Editing an antibody Fv against a Pseudomonadota peptidase S24/S26A/S26B/S26C domain-containing protein

The target, a peptidase S24/S26 domain-containing protein: MLNIIKVQGNSMLPELTHGDFVVVSKLYRTLNVGDMVVAEHSTYACIIKRITQISKVKGLLLSGDNKSSISSHQIGWVSKDDIWGKVRLKVKS

The starting Fv: VH: QVQLVQSGSELKKPGASVKVSCKASGYTSTVASINWVRQAPGQGLEWMGWIRTFTGKTTYAQGFTGRFVFSLDTSVSTAYLQISSLKAEDTAVYYCARQEFKLDPEEPADFRLDVWGQGTTVTVSS VL: DIQMTQSPSTLSASVGDRVTITCRASQSLYNLLAWYQQKPGKAPKLLIYKASNLESGVPSRFSGSGSGTEFTLTISSLQPDDFATYYCQQTFSYLITFGQGTKLEIK

Co-folded model of the target and the binder:
Amino acid sequence: MLNIIKVQGNSMLPELTHGDFVVVSKLYRTLNVGDMVVAEHSTYACIIKRITQISKVKGLLLSGDNKSSISSHQIGWVSKDDIWGKVRLKVKS
Amino acid sequence: QVQLVQSGSELKKPGASVKVSCKASGYTSTVASINWVRQAPGQGLEWMGWIRTFTGKTTYAQGFTGRFVFSLDTSVSTAYLQISSLKAEDTAVYYCARQEFKLDPEEPADFRLDVWGQGTTVTVSS
Amino acid sequence: DIQMTQSPSTLSASVGDRVTITCRASQSLYNLLAWYQQKPGKAPKLLIYKASNLESGVPSRFSGSGSGTEFTLTISSLQPDDFATYYCQQTFSYLITFGQGTKLEIK
Repeated sequence: MLNIIKVQGNSMLPELTHGDFVVVSKLYRTLNVGDMVVAEHSTYACIIKRITQISKVKGLLLSGDNKSSISSHQIGWVSKDDIWGKVRLKVKS
Repeated sequence: QVQLVQSGSELKKPGASVKVSCKASGYTSTVASINWVRQAPGQGLEWMGWIRTFTGKTTYAQGFTGRFVFSLDTSVSTAYLQISSLKAEDTAVYYCARQEFKLDPEEPADFRLDVWGQGTTVTVSS
Repeated sequence: DIQMTQSPSTLSASVGDRVTITCRASQSLYNLLAWYQQKPGKAPKLLIYKASNLESGVPSRFSGSGSGTEFTLTISSLQPDDFATYYCQQTFSYLITFGQGTKLEIK
């Protein structure tokens, strides 16, 4: 399943900026450190971040590429079940 | 503008099932949820839960984890509420309502219900 | 579970009156609170989000204020179209709760 979604934040600067679109796919075999993902979050509803750490016990640690974005501590650990998909394509506005 | 149009009123007997539809008009590239809200005659609003339109993930309010099922048909932009084993106390107006979310916000989400369907009256009587 | 309590349950007022409805939360919501208007036989309609922001198309006589645990909806000069039931909703948690409602009746 592929979905196109408008980016409405700047956590992934400089690669993505507000107004860009991403194509997101749930069709993947693995999640790896360095992947850009869209994830469910109980506070922020949905976020786009980079996987920085993977733990079999705790799940995934996510971070924005933008130094000014919300921190991995504010996000917390994210379950693999809350990953909506991998970002496959970026469409710059 | 997004609009939600619900299916028509239903008259059912106890033990039957009903499936209420909620069709969204208007396309958006934003993330949304469809919430179901019950209002029994003369009563207030009661949140039943939501379904994420992007993923199909569901959350049910306490008390709605049994006979109530949310589903989607994305090919026709329609959400469904199915109620099985209908009881007299299921008599109510059922609303669908949308939450829209920004992808990648820098602040906590606002879980408001910005667009509402017109409601579907389900009457359960012997 | 975040409990929402509205007061009063019923309010009688005349056209032209200024009215205030209050909503209290069992925990701090910061500013994440919405107000809805519901007329008989109709769906609720969003009036105010984030405590004080007017939804598009809502008359300016409606205003909202408050933060934390206490919020108010004010109608500065009642019009005939404003007689309805009003609900608050905490928008802080994805587990949604509503106030019990305030019915605004013509005096």

Numbering runs sequentially along each chain. The structures and the effect of every edit are computed predictions, not measurements.

The site is a set of target strands and their adjoining loops. In CDR-H3, heavy-chain Leu103 sits among the target's Ile5, Val7, Cys46 and Ile48, heavy-chain Asp104 pairs with target Lys49, and the loop continues along target Thr43 and Tyr44. CDR-H2 covers target Trp84 and Glu40. Each design is made from, and compared with, the best so far, which I call the baseline.

Design 1 combines heavy-chain A109I with light-chain Y94W. The alanine has a backbone hydrogen bond to target Thr43 and touches Tyr44, while the tyrosine rests on target Ser42. For this pair, predicted binding is much lower. The isoleucine adds target Ala45 and the tryptophan adds nothing, while heavy-chain Ser29 loses its backbone bond to target Lys6. The extra bulk may shift the fit.

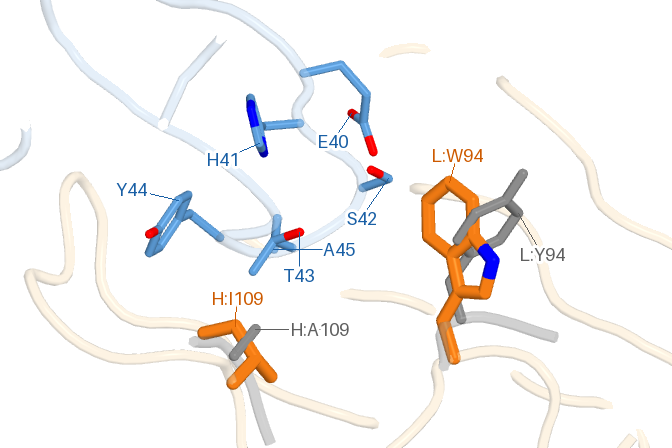
Heavy-chain A109I and light-chain Y94W beside target Glu40 through Ala45, with old side chains gray, new ones orange and target residues blue. In every panel, a dashed line is a polar contact in that particular model; some don't hold up in repeat predictions, and the text doesn't count them.

Design 2 is heavy-chain A32S with light-chain Y94R. The alanine has no stable contact, and the tyrosine touches target Ser42. The predicted verdict is improved binding, so both edits enter the baseline. The arginine keeps Ser42 and forms a salt bridge with target Glu40. Since the serine makes no lasting contact, this charge pairing is the likelier cause, though it is not isolated.

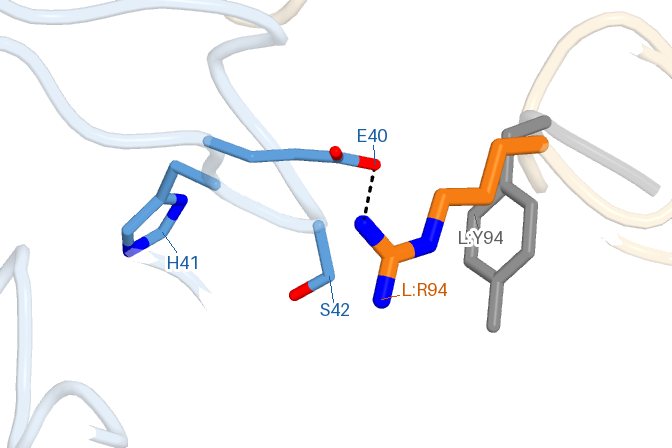
Light-chain Y94R with target Glu40, His41 and Ser42.

Design 3 is heavy-chain F54Y/L103I. The phenylalanine lies against target Asn3, Ile5 and Trp84, and the leucine occupies the hydrophobic patch around target Val7. From what the model says, the pair likely has little effect on binding, and the baseline stays. The tyrosine adds a hydrogen bond to the backbone of target Ile4. The isoleucine, branching nearer its own backbone, loses target Val7 and Ile47. Gains and losses may cancel.

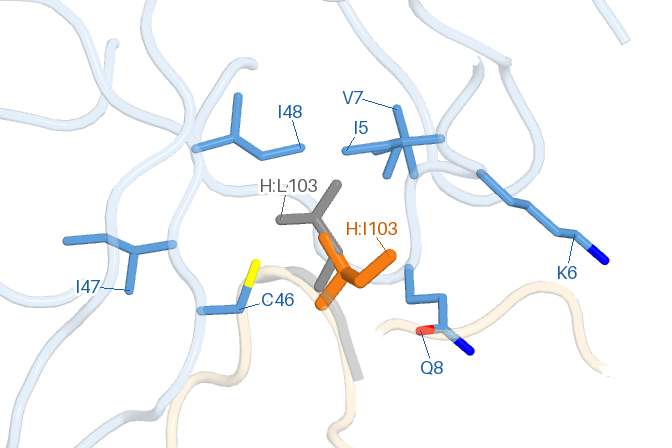
Heavy-chain L103I among target Ile5, Val7, Gln8, Ile47 and Ile48.

Design 4 is heavy-chain T55I/A109G. The threonine touches target Trp84 and bonds to Lys26 through its backbone, while the alanine meets target Tyr44 and Ala45. For these edits, modelled binding is lower, and neither is kept. The isoleucine adds packing against Lys26. Glycine retains the bond to target Thr43 but loses both packing contacts, so the missing methyl group, or a floppier loop, may be responsible.

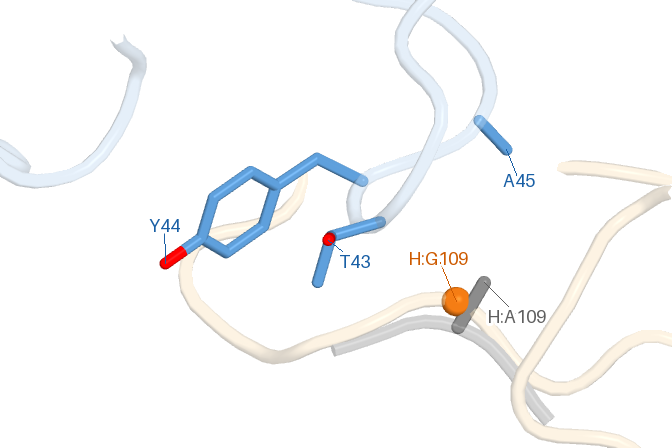
Heavy-chain A109G beside target Thr43, Tyr44 and Ala45.

Design 5, heavy-chain F54L/F111L, replaces the ring on target Asn3, Ile5 and Trp84 and the ring on target Ala45. The predicted verdict is sharply reduced binding. The model cannot place this Fv reliably, so there are no new contacts to interpret. Leucine stays hydrophobic but lacks a flat face, and this design cannot tell us which position minds.

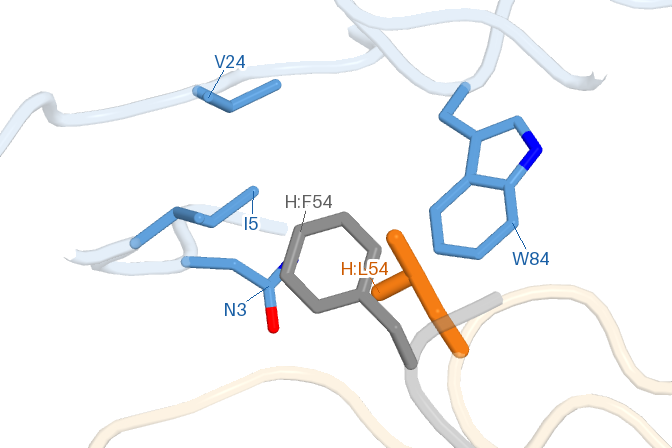
Heavy-chain F54L with target Asn3, Ile5, Val24 and Trp84.

Design 6 is heavy-chain R52K/T55D. The arginine forms a salt bridge with target Glu40, and both old residues touch target Trp84. According to the model, the pair likely diminishes binding. Lysine preserves both of the arginine's contacts, but the aspartate only grazes target Lys26 and Trp84. A carboxylate, which prefers water, may be a poor neighbor for that indole ring.

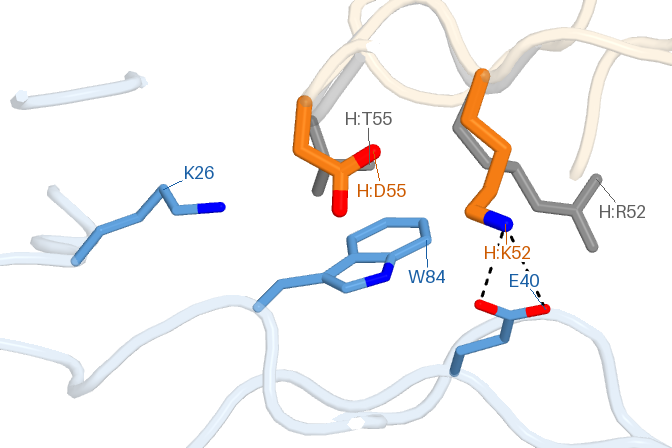
Heavy-chain R52K/T55D with target Lys26, Glu40 and Trp84.

Design 7, heavy-chain R52K/L103Q, changes the same arginine and the leucine that contacts target Ile5, Val7, Cys46, Ile47 and Ile48. Here, predicted binding is far lower, and no dependable complex emerges. The fall is steeper than when R52K accompanies T55D, which suggests a cost for putting a polar amide into the hydrophobic patch.

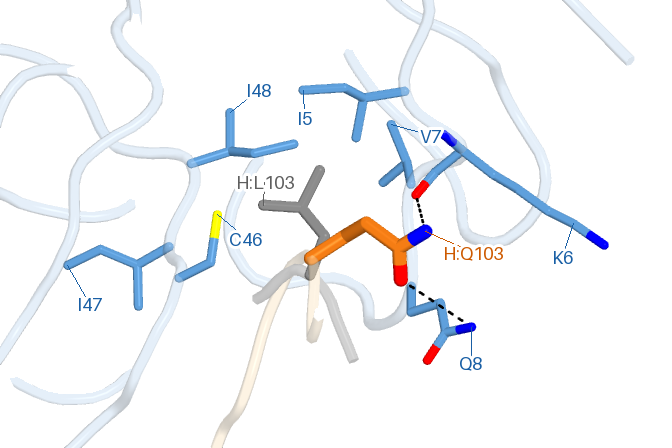
Heavy-chain L103Q among target Ile5, Val7, Cys46, Ile47 and Ile48.

Design 8 is heavy-chain R52Q/F54W. Both old residues touch target Trp84, with the arginine also reaching Glu40 and the phenylalanine Asn3 and Ile5. The computed verdict is reduced binding. The tryptophan keeps the ring's contacts and adds a hydrogen bond to Asn3. Neutral glutamine holds only Trp84, making the lost salt bridge the probable cause.

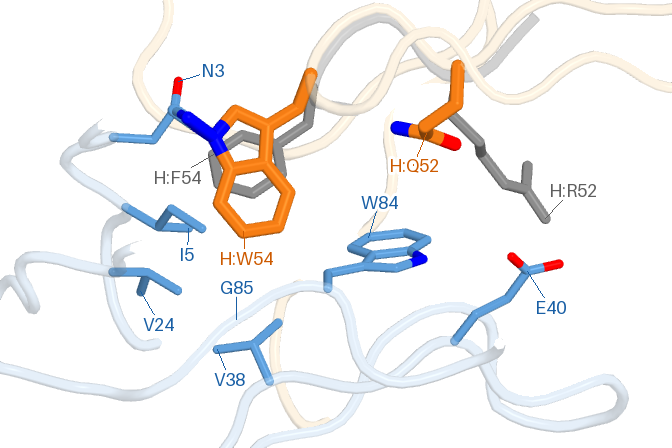
Heavy-chain R52Q/F54W with target Asn3, Ile5, Glu40 and Trp84.

Design 9 is heavy-chain D104Y/E106T. The aspartate pairs with target Lys49 and hydrogen-bonds to Ser11, Cys46 and Ile48, whereas the glutamate only brushes target Tyr44 and Ile70. From what the model says, these edits likely diminish binding greatly, leaving the Fv's placement uncertain. I suspect D104Y most, because a large neutral ring cannot reproduce a compact carboxylate's bonding.

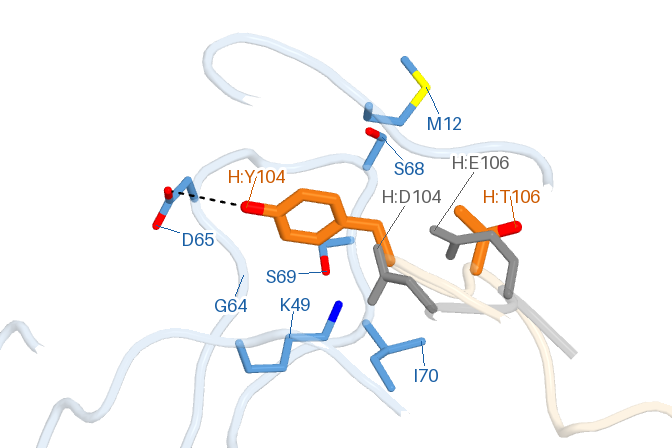
Heavy-chain D104Y/E106T near target Met12, Lys49, Ser69 and Ile70.

Design 10 is heavy-chain T30S/P108L. The threonine hardly reaches target Gln8, and the proline rests on target Thr43 and Tyr44. For this pair, predicted binding is steady, and design 2 remains the baseline. The serine has no stable contact, while the leucine keeps both of the proline's partners. Another nonpolar side chain can apparently do the ring's job.

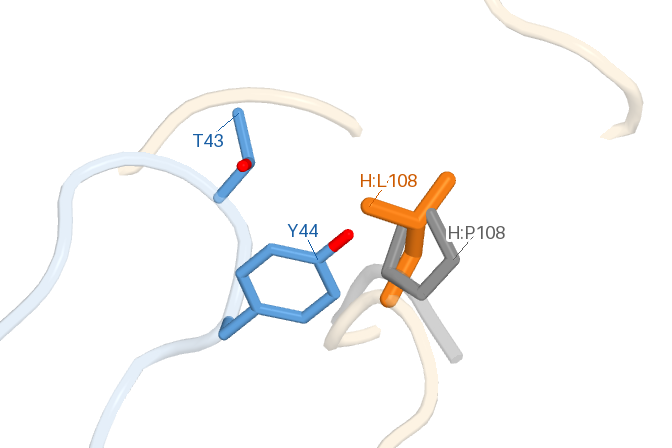
Heavy-chain P108L beside target Thr43 and Tyr44.

Design 11, heavy-chain T55D/P108E, replaces the threonine by target Lys26 and Trp84 and the proline on target Thr43 and Tyr44. The modelled verdict is greatly reduced binding, with no trustworthy bound structure. Both edits put negative charge where an uncharged residue packed, and stripping water from those carboxylates may be costly.

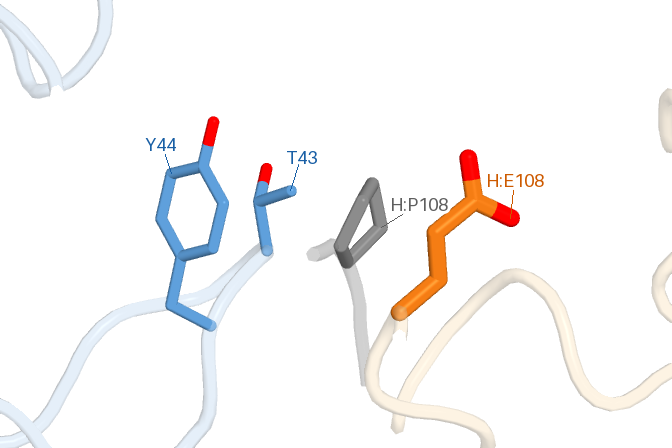
Heavy-chain P108E, laid onto the baseline's pose, beside target Thr43 and Tyr44.

Design 12 joins heavy-chain F54W to light-chain R94K. The phenylalanine contacts target Asn3, Ile5 and Trp84, and the arginine target Glu40 and Ser42. The model suggests that binding is likely unaffected, so the baseline stands. Tryptophan covers the same residues, and lysine keeps the salt bridge while losing Ser42. Positive charge seems to be what counts there. Tolerance of F54W here also points toward R52Q as the trouble in design 8.

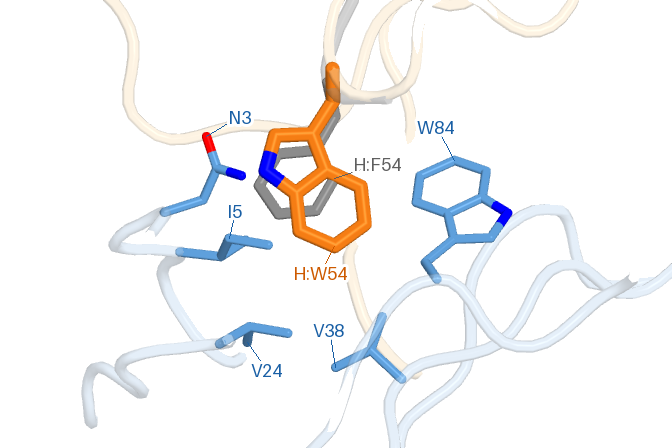
Heavy-chain F54W with target Asn3, Ile5 and Trp84.

Design 13 is heavy-chain R52N/F111G. The arginine engages target Glu40 and Trp84, and the phenylalanine touches target Ala45. For these edits, expected binding is much lower, and the model finds no convincing arrangement. Asparagine is short and uncharged, and glycine removes a ring that may brace CDR-H3. Either loss could be responsible.

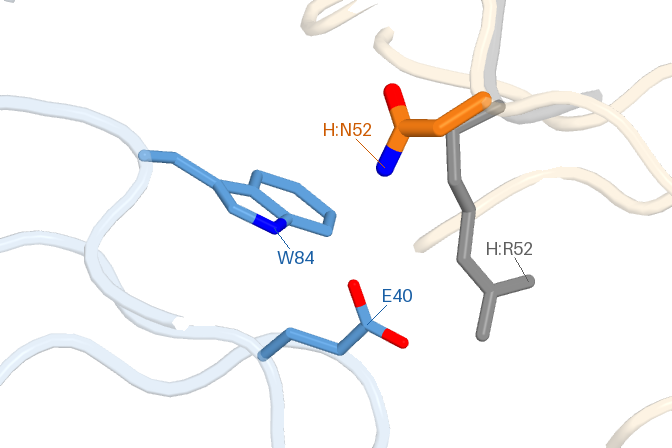
Heavy-chain R52N with target Glu40 and Trp84.

Design 14 combines heavy-chain F54V with light-chain F92L. The first ring lies on target Asn3, Ile5 and Trp84, and the second has no regular target contact. The predicted verdict is improved binding, and both edits are carried forward. Valine touches only Trp84, and the leucine stays out of the interface. Meanwhile heavy-chain Glu106 gains a salt bridge with target Lys49, packing on Ser69 and a hydrogen bond to the Ile70 backbone. The smaller residues may let the loops settle differently, but neither can be credited alone.

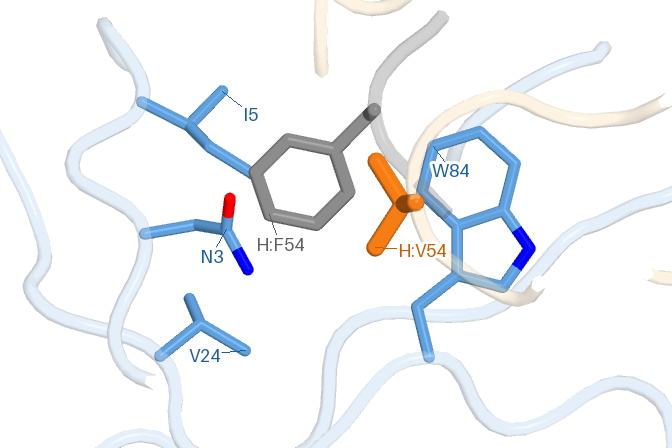
Heavy-chain F54V with target Asn3, Ile5, Val24 and Trp84.

Design 15 is heavy-chain R112N with light-chain Y30E, at two positions without stable target contacts. From what the model says, the pair likely diminishes binding. Neither new residue engages the target, yet heavy-chain Glu106 loses its bridge to target Lys49. The effect is presumably indirect, through loop shape or the Fv's more negative charge.

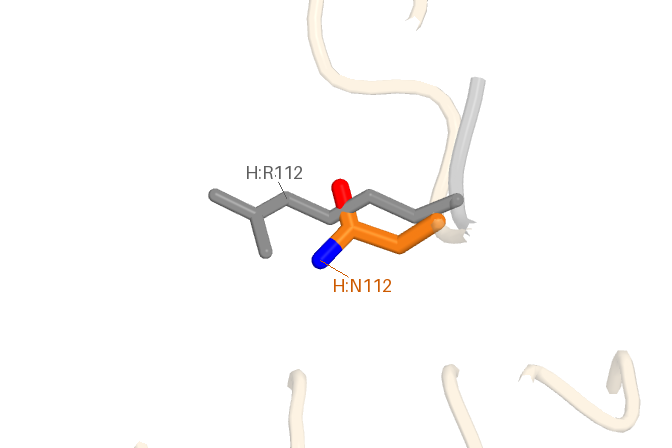
Heavy-chain R112N, with no target residue near enough to draw.

Design 16 is heavy-chain T53L/P105S. The threonine has no consistent target contact, and the proline just skims target Gln8 and Cys46. For this pair, predicted binding is higher, making it the baseline. The leucine remains outside the interface, the serine only grazes Gln8, and heavy-chain Ala109 regains packing on target Tyr44. These contacts do little to explain the gain.

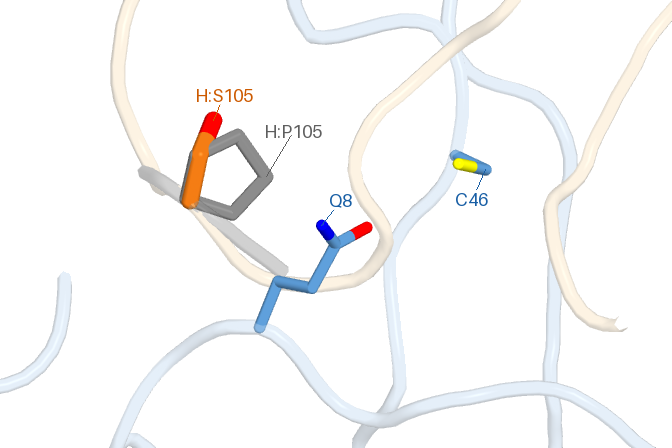
Heavy-chain P105S near target Gln8 and Cys46.

Design 17 is heavy-chain S29I/E106V. The serine sits loosely by target Ile4, Ile5, Lys6 and Phe21, while the glutamate engages target Lys49, Ser69 and Ile70. The computed verdict is reduced binding. The isoleucine packs against Lys6 and Phe21 and makes a backbone bond to Lys6, but valine gives up the glutamate's salt bridge and hydrogen bond. That loss probably outweighs the new packing.

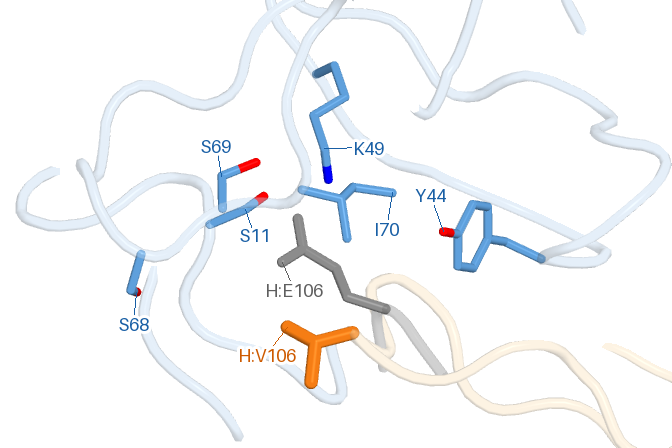
Heavy-chain E106V with target Tyr44, Lys49, Ser69 and Ile70.

The best overall is design 16, predicted to bind far better than the start. It carries heavy-chain A32S/T53L/F54V/P105S and light-chain F92L/Y94R.

Its sequence: VH: QVQLVQSGSELKKPGASVKVSCKASGYTSTVSSINWVRQAPGQGLEWMGWIRLVTGKTTYAQGFTGRFVFSLDTSVSTAYLQISSLKAEDTAVYYCARQEFKLDSEEPADFRLDVWGQGTTVTVSS VL: DIQMTQSPSTLSASVGDRVTITCRASQSLYNLLAWYQQKPGKAPKLLIYKASNLESGVPSRFSGSGSGTEFTLTISSLQPDDFATYYCQQTLSRLITFGQGTKLEIK

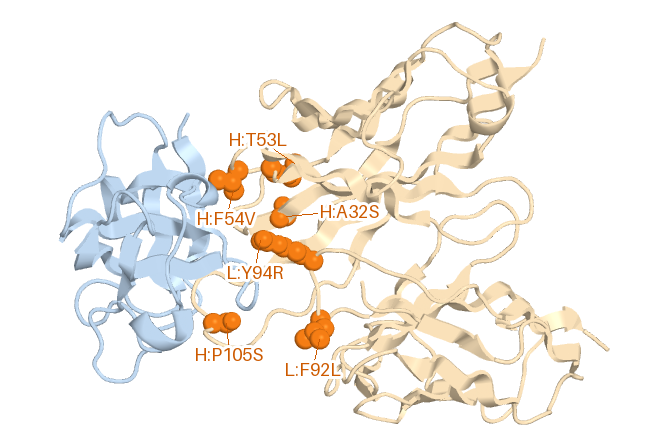
The whole final complex, with the target pale blue, the Fv pale orange and side chains that differ from the start as orange spheres.

The predictions favor a CDR-H3 with a branched hydrophobic residue at heavy-chain 103, set into the patch around target Ile5 and Ile48, and the acidic heavy-chain Asp104 and Glu106 facing target Lys49. Along target Thr43 to Ala45, they favor a nonpolar residue at heavy-chain 108, alanine at 109 and phenylalanine at 111. Target Glu40 is best met by two positive charges, heavy-chain Arg52 and an arginine or lysine at light-chain 94. Target Trp84 suits heavy-chain Thr55 and a hydrophobic side chain at heavy-chain 54, which need not be aromatic.

Because the edits come in pairs, each preference is an inference. With that caveat, the predictions argue against neutralizing the salt-bridge partners, placing a polar residue at heavy-chain 103, putting acids at heavy-chain 55 or 108, and cutting heavy-chain 109 or 111 down to glycine.